User: The target is a DUF1667 domain-containing protein from Clostridia.

Target sequence: MTEVKELTCISCPLGCGLTVTLEGKEVVKVEGNTCPKGKAYGEKEVTDPTRIVTSSVRVKGGILPVVSVKTASDIPKGKIAECSRALKAVELQAPVQIGEVVLKNVCNTGVDMIATRNVRAKTS

Starting minibinder: SNSLSDEEEVKLYKRMSKVSKEVVKEFKDVDLELYGIEADALGMNVMDLSEEEQDKLIQEATGKKKSLLELSDEELKKVLRRYIKRMIQ

Advisor: All structures and binding effects here are predicted; none are measured.

User: The first mutant has valine in place of Tyr13, lysine in place of Tyr35 and serine in place of Gln89. Binder Tyr13, in helix 1, lies against target Leu64, Pro65 and Val66; the terminal Gln89 hydrogen-bonds to target Thr8, Tyr41 and Lys77. Is it worse than the starting baseline?

Advisor: No, predicted binding is about the same, so the baseline stays. Valine reaches only target Leu64 and serine has no stable partner, suggesting the lost contacts matter little here.

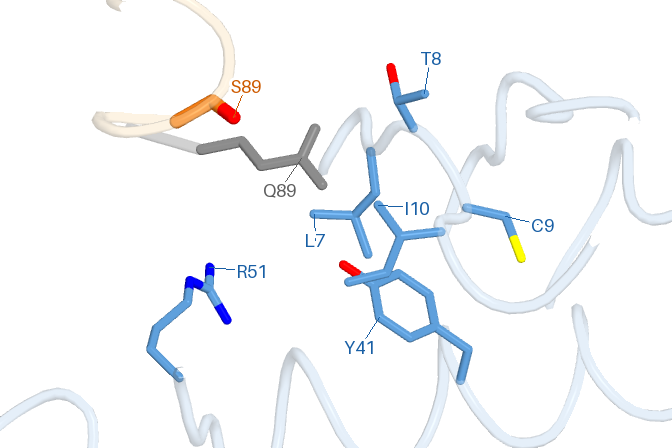
Serine (new, orange) in place of Gln89 (old, gray), near target Thr8 and Tyr41 (blue). Dashes in these pictures mark polar contacts in a single prediction; some don't hold up in repeat predictions, and the text doesn't count them.

User: I'm tempted to drop the mutant with asparagine in place of Asp6, arginine in place of Glu9 and glutamate in place of Asp40. In helix 1, Asp6 and Glu9 form salt bridges with target Arg120 and Arg117, respectively. Would I miss a better binder?

Advisor: No, predicted binding declines, and no reliable bound arrangement emerges. Removing acids and adding positive charge beside target arginines is probably unfavorable.

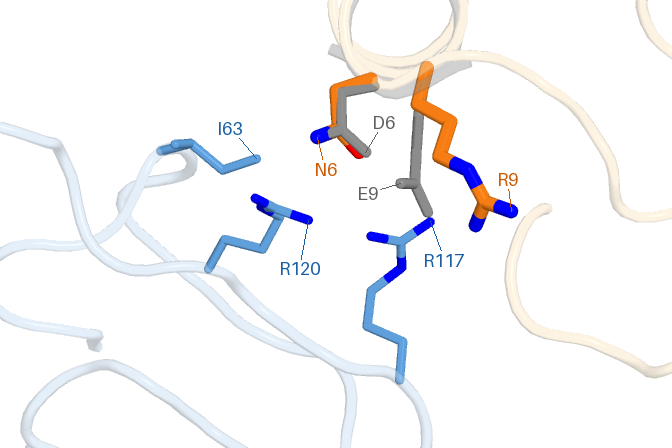
Asparagine and arginine in place of Asp6 and Glu9, near target Arg117 and Arg120.

User: Should we expect improvement from glutamate in place of both Lys14 and Leu34, and aspartate in place of Ala39? Only loop residue Leu34 reaches the target, grazing its Ile80 and Ala81.

Advisor: Yes, a large improvement is expected, and this becomes the baseline. Binder Glu34 rests on target Ala81, their backbones hydrogen-bonded, while binder Gly36 bonds to target Ser55 and Ser84. A better-seated loop may explain it, as may added negative charge near a basic surface.

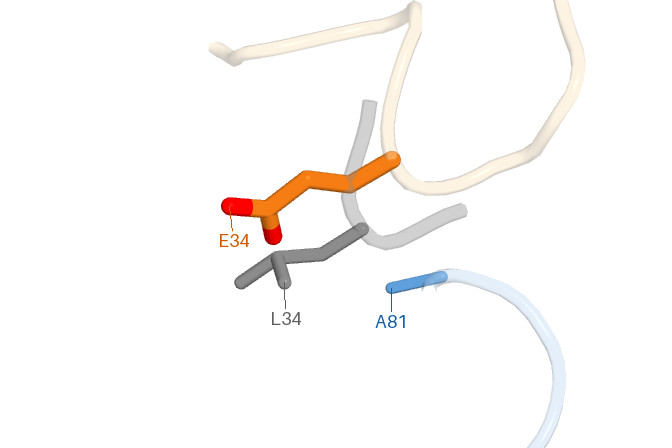
Glutamate in place of Leu34, near target Ala81.

User: Is binding worse with glutamine in place of both Gly36 and Met44, and tryptophan in place of Glu38? Binder Glu38 pairs with target Lys88; Met44, in helix 2, nestles among target Leu64, Val66, Val67, Ser68 and Arg117.

Advisor: Yes, it is predicted to be far worse. The binder shifts, the replaced loop residues lose their bonds, and Gln44 retains only target Val66. Loop crowding and lost hydrophobic packing are plausible causes.

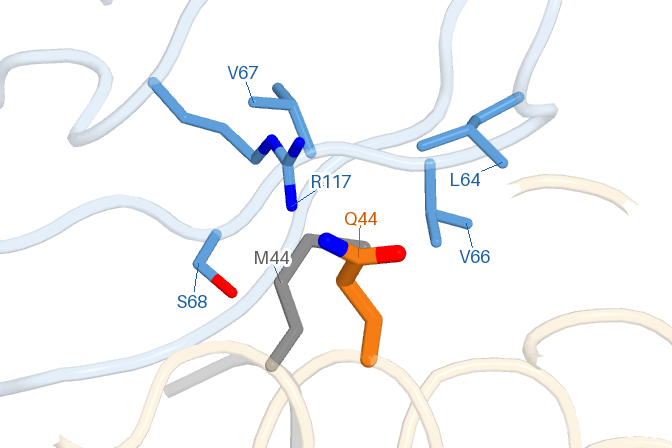
Glutamine in place of Met44, near target Val66 and Val67.

User: Would I miss a gain by skipping glutamate in place of both Asp40 and Lys56, with phenylalanine in place of Asn45? Binder Asp40 pairs with target Arg58, Asn45 in helix 2 hydrogen-bonds to target Ser55 and Ser68, and Lys56 in helix 3 meets target Ile10 and Pro13.

Advisor: No, modelled binding declines. Binder Glu40 keeps the salt bridge, but Phe45 trades hydrogen bonds for packing and Glu56 disengages. The lost polar contacts may be responsible.

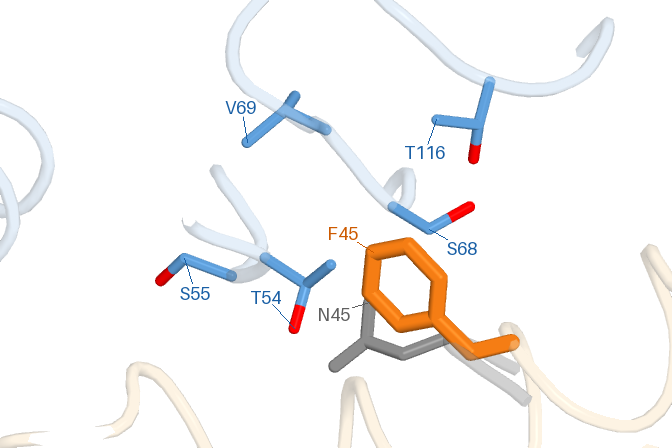
Phenylalanine in place of Asn45, near target Ser55 and Ser68.

User: Should glycine in place of Asp48, alanine in place of Met87 and lysine in place of Ile88 help? Asp48, in helix 2, contacts target Ser68, Thr116 and Arg117; the others, in helix 4, only brush the target.

Advisor: Yes, improvement is expected, making this the baseline. The backbones of binder Gly48 and Met47 bond to target Thr116 and Arg117, respectively. Glycine may let helix 2 settle better despite a lost salt bridge, though its effect isn't isolated.

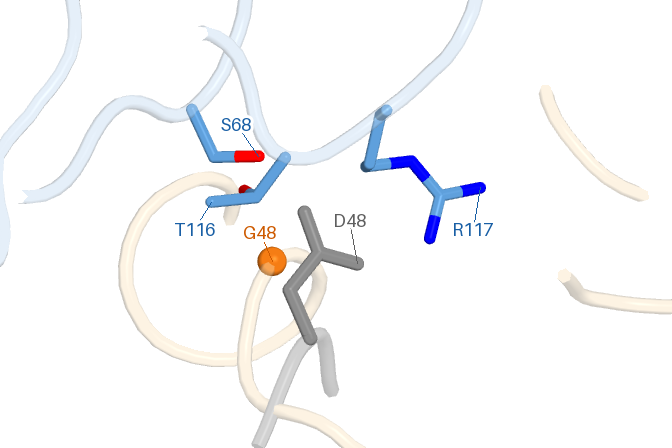
Glycine in place of Asp48, near target Thr116 and Arg117.

User: Is binding worse with aspartate in place of Glu38, leucine in place of Asn45 and tryptophan in place of Ala87? Binder Asn45 now hydrogen-bonds to target Ser56; the others make little contact.

Advisor: Yes, predicted binding is worse. The binder shifts, and leucine lies against target Thr54 and Ser55 without hydrogen bonding, again suggesting that this position needs a polar group.

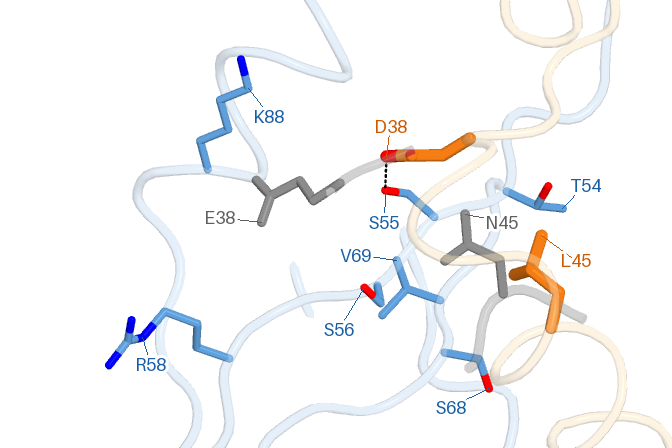
Leucine and aspartate in place of Asn45 and Glu38, near target Ser55 and Ser56.

User: I might drop leucine in place of Glu34, aspartate in place of Gly48 and isoleucine in place of Lys88. Binder Glu34 touches target Ala81, and Gly48 target Thr116. Would I miss a better binder?

Advisor: No, computed binding falls sharply. Binder Asp48 regains its salt bridge with target Arg117 and bonds to target Ser68, but neighboring contacts rearrange, perhaps because the side chain obstructs helix 2.

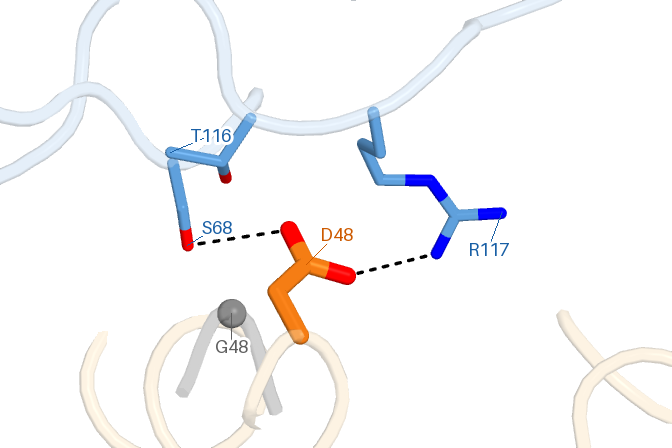
Aspartate in place of Gly48, near target Ser68 and Arg117.

User: Should we expect gains from tyrosine in place of Glu38, serine in place of Gly48 and tryptophan in place of Arg86? Only Gly48 has a firm partner, target Thr116.

Advisor: No, expect a large decline. Tyrosine meets target Ser84 and Lys88, and serine bonds to target Ser68, but binder Glu34, Gly36 and Met47 lose contacts. The added bulk probably unseats them.

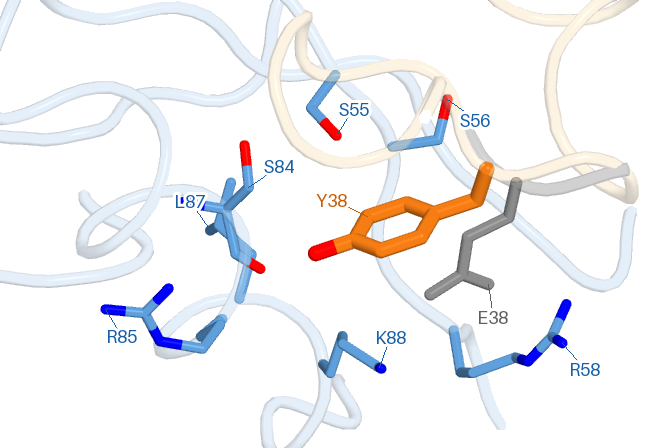
Tyrosine in place of Glu38, near target Ser84 and Lys88.

User: Is binding worse with glycine in place of Ser20, valine in place of Glu34 and glutamate in place of Asp73? Only Glu34 touches the target, at Ala81.

Advisor: No, predicted binding is better, and this becomes the baseline. Valine keeps that packing and adds a backbone bond to target Ser84, while binder Tyr83 bonds to target Thr54. A compact side chain may suit this spot, though the other replacements could contribute.

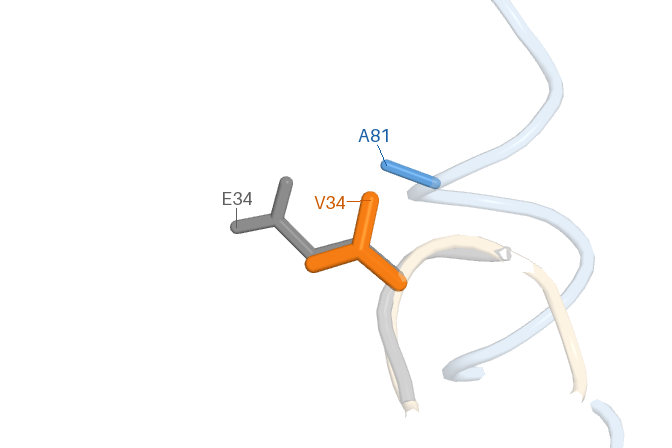
Valine in place of Glu34, near target Ala81.

User: Would I lose a better binder by dropping phenylalanine in place of both Glu9 and Glu33, with valine in place of Glu60? Binder Glu9 pairs with target Arg117, and loop residue Glu33 with target Lys88.

Advisor: No, predicted binding drops steeply. Each new side chain packs against the target, but apparently that cannot make up for the lost salt bridges.

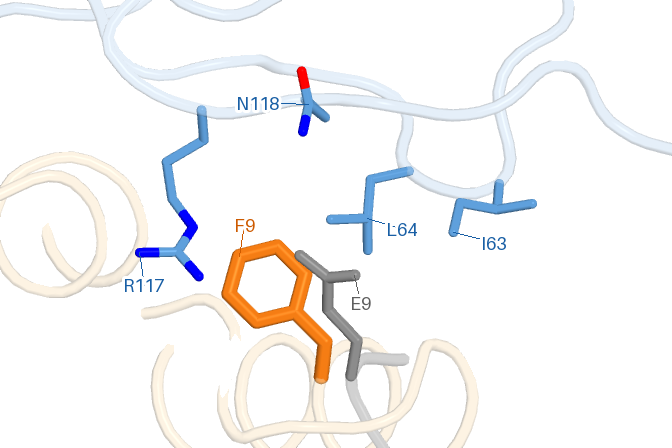
Phenylalanine in place of Glu9, near target Leu64 and Arg117.

User: Should isoleucine in place of both Leu32 and Val34, with glutamate in place of Met44, improve things? Binder Val34 meets target Ala81 and Ser84; Met44 covers target Val66 and Val67.

Advisor: No, expect much weaker binding. Glutamate keeps the packing and bonds to target Ser68 and Arg117, but burying charge beside valines is probably costly. Binder Ile34 also loses valine's contacts.

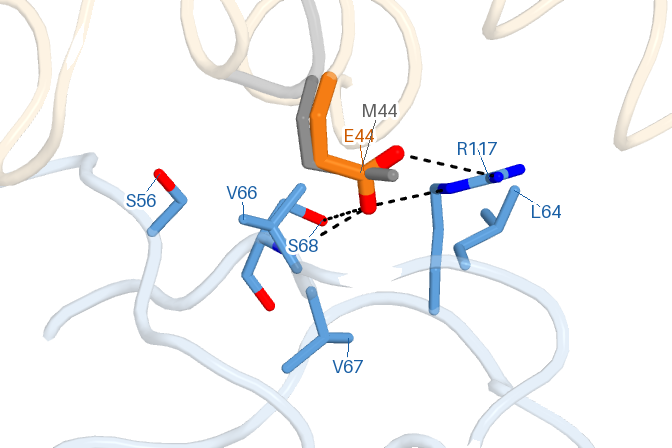
Glutamate in place of Met44, near target Val66, Ser68 and Arg117.

User: Is binding worse with glycine in place of Asp6, aspartate in place of Glu9 and serine in place of Asn45? The old residues engage target Arg120, Arg117 and Ser56, respectively.

Advisor: Yes, far worse in the prediction. Binder Asp9 keeps the salt bridge but leaves target Leu64, and the others hardly make contact. The shorter residues probably lack reach.

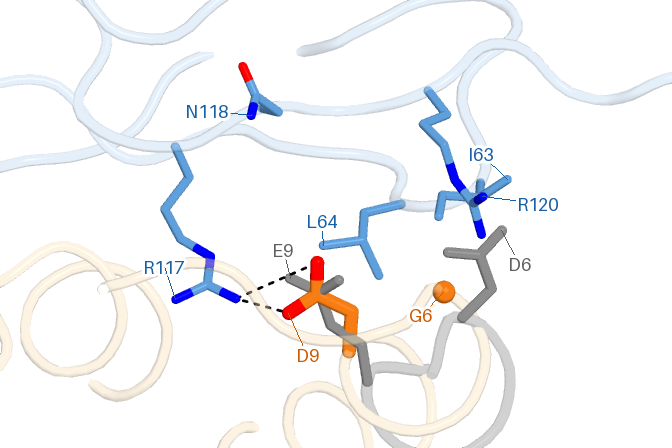
Aspartate and glycine in place of Glu9 and Asp6, near target Arg117 and Arg120.

User: I'm tempted to skip asparagine in place of Glu38, phenylalanine in place of Met44 and methionine in place of Tyr83. Binder Glu38 now pairs with target Arg58, Met44 covers the target's valines, and Tyr83 bonds to target Thr54. Would I miss a gain?

Advisor: No, modelled binding declines greatly. Asparagine bonds to target Ser56, but phenylalanine retains only target Val66, and binder Met83 disengages. A rigid ring may fit poorly where flexible Met44 sits.

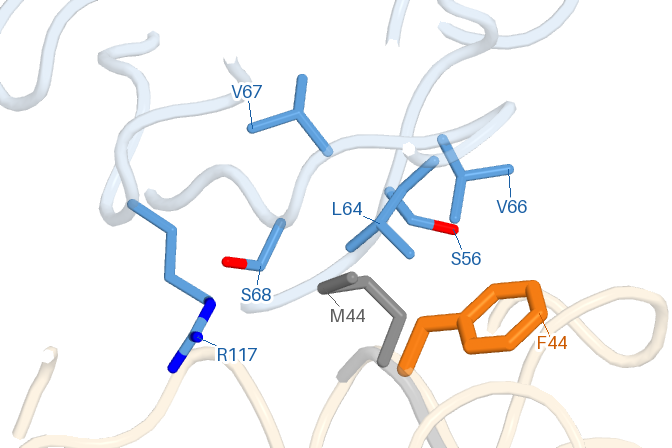
Phenylalanine in place of Met44, near target Val66 and Val67.

User: Should we expect improvement from isoleucine in place of Asp6, aspartate in place of Val34 and threonine in place of Tyr35? Binder Asp6 pairs with target Arg120, Val34 rests on target Ala81, and Tyr35 skims target Ile80.

Advisor: No, expect a decline. Isoleucine keeps only target Ile63, and aspartate pairs with target Lys77 as the binder shifts. That pairing may draw the loop out of position.

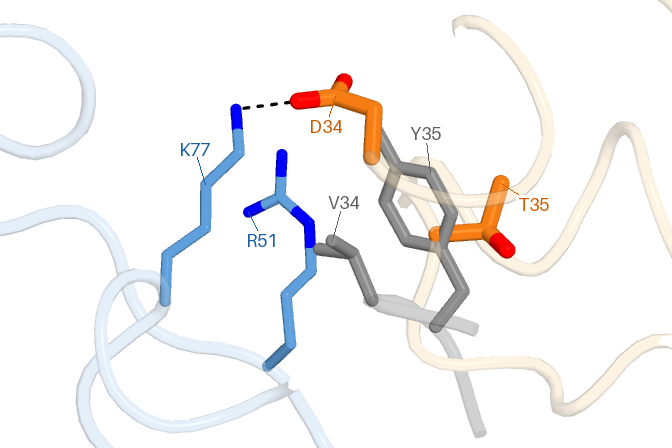
Aspartate and threonine in place of Val34 and Tyr35, near target Arg51 and Lys77, with the old binder overlaid on the new pose.

User: Is binding worse with leucine in place of Glu9, isoleucine in place of Val34 and valine in place of Glu38? The glutamates pair with target Arg117 and Arg58; Val34 touches target Ala81.

Advisor: Yes, predicted binding is far worse. Leucine still contacts target Leu64 and Arg117, but the salt bridges vanish and isoleucine only grazes the target. Lost charge pairing likely contributes.

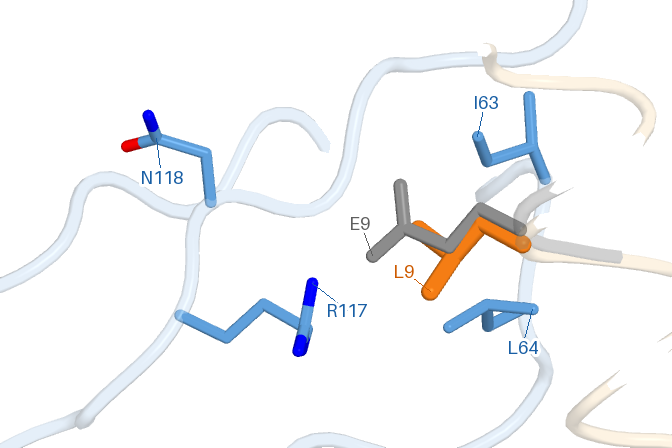
Leucine in place of Glu9, near target Leu64 and Arg117.

User: Would I miss a better binder by omitting methionine in place of Tyr13, alanine in place of Tyr35 and glutamine in place of Ala41? Binder Tyr13 spans target Leu64 to Val66; the loop residues touch only lightly.

Advisor: No, computed binding falls sharply. Glutamine bonds to target Ser56, but methionine misses target Val66 and binder Val34 leaves target Ala81. Since replacing both tyrosines is tolerated in the first mutant, loop disturbance may matter more than the missing rings.

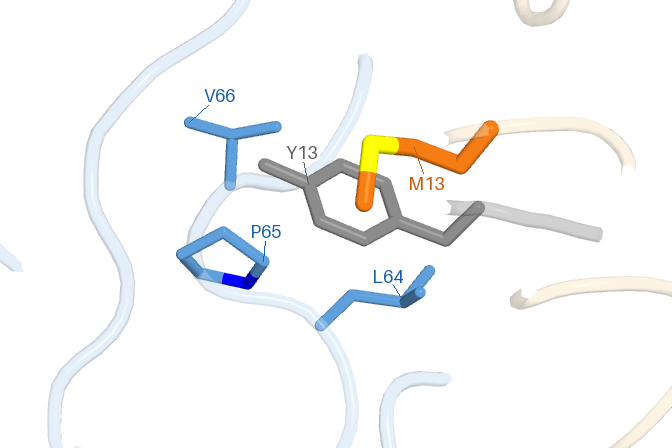
Methionine in place of Tyr13, near target Leu64, Pro65 and Val66.

User: Should phenylalanine in place of both Glu60 and Gln89, with methionine in place of Arg86, help? Binder Glu60 brushes target Pro13, Arg86 hydrogen-bonds to target Ile10, and Gln89 to target Arg51 and Lys77.

Advisor: No, expect a large decline. Binder Phe60 rests on target Pro13, but the other replacements lose those hydrogen bonds, probably loosening the binder's C-terminal end.

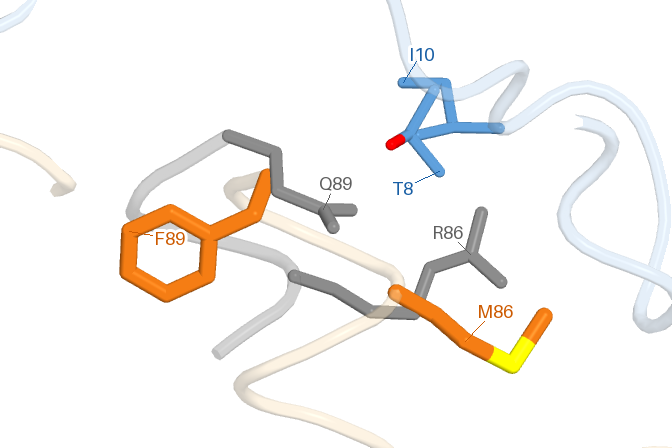
Phenylalanine and methionine in place of Gln89 and Arg86, near target Thr8 and Ile10.

User: Which design comes out best?

Advisor: The tenth mutant, predicted to bind far better than the start. It carries Glu14, Gly20, Val34, Asp39, Gly48, Glu73, Ala87 and Lys88.

Its sequence: SNSLSDEEEVKLYERMSKVGKEVVKEFKDVDLEVYGIEDDALGMNVMGLSEEEQDKLIQEATGKKKSLLELSEEELKKVLRRYIKRAKQ

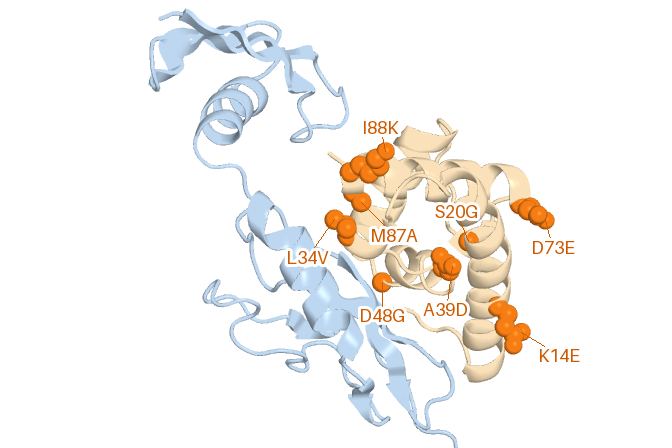
The final complex, with the target pale blue, the binder pale orange and changed side chains as orange spheres.

User: What does this target want from a binder?

Advisor: The predictions favor acids at binder positions 6, 9, 33, 38 and 40, facing target Arg120, Arg117, Lys88 and Arg58. They favor nonpolar packing from binder Val10, Tyr13 and Met44 along target Ile63 to Val67. Compact Val34 and glycines at 36 and 48 appear to let the binder's backbone hydrogen-bond to the target, with further hydrogen bonds from its Asn45, Tyr83, Arg86 and Gln89.

They disfavor trading those acids or Asn45 for hydrophobic residues, adding side chains at 36 or 48, and making position 44 polar or aromatic. Because every mutant combines replacements, each preference remains an inference.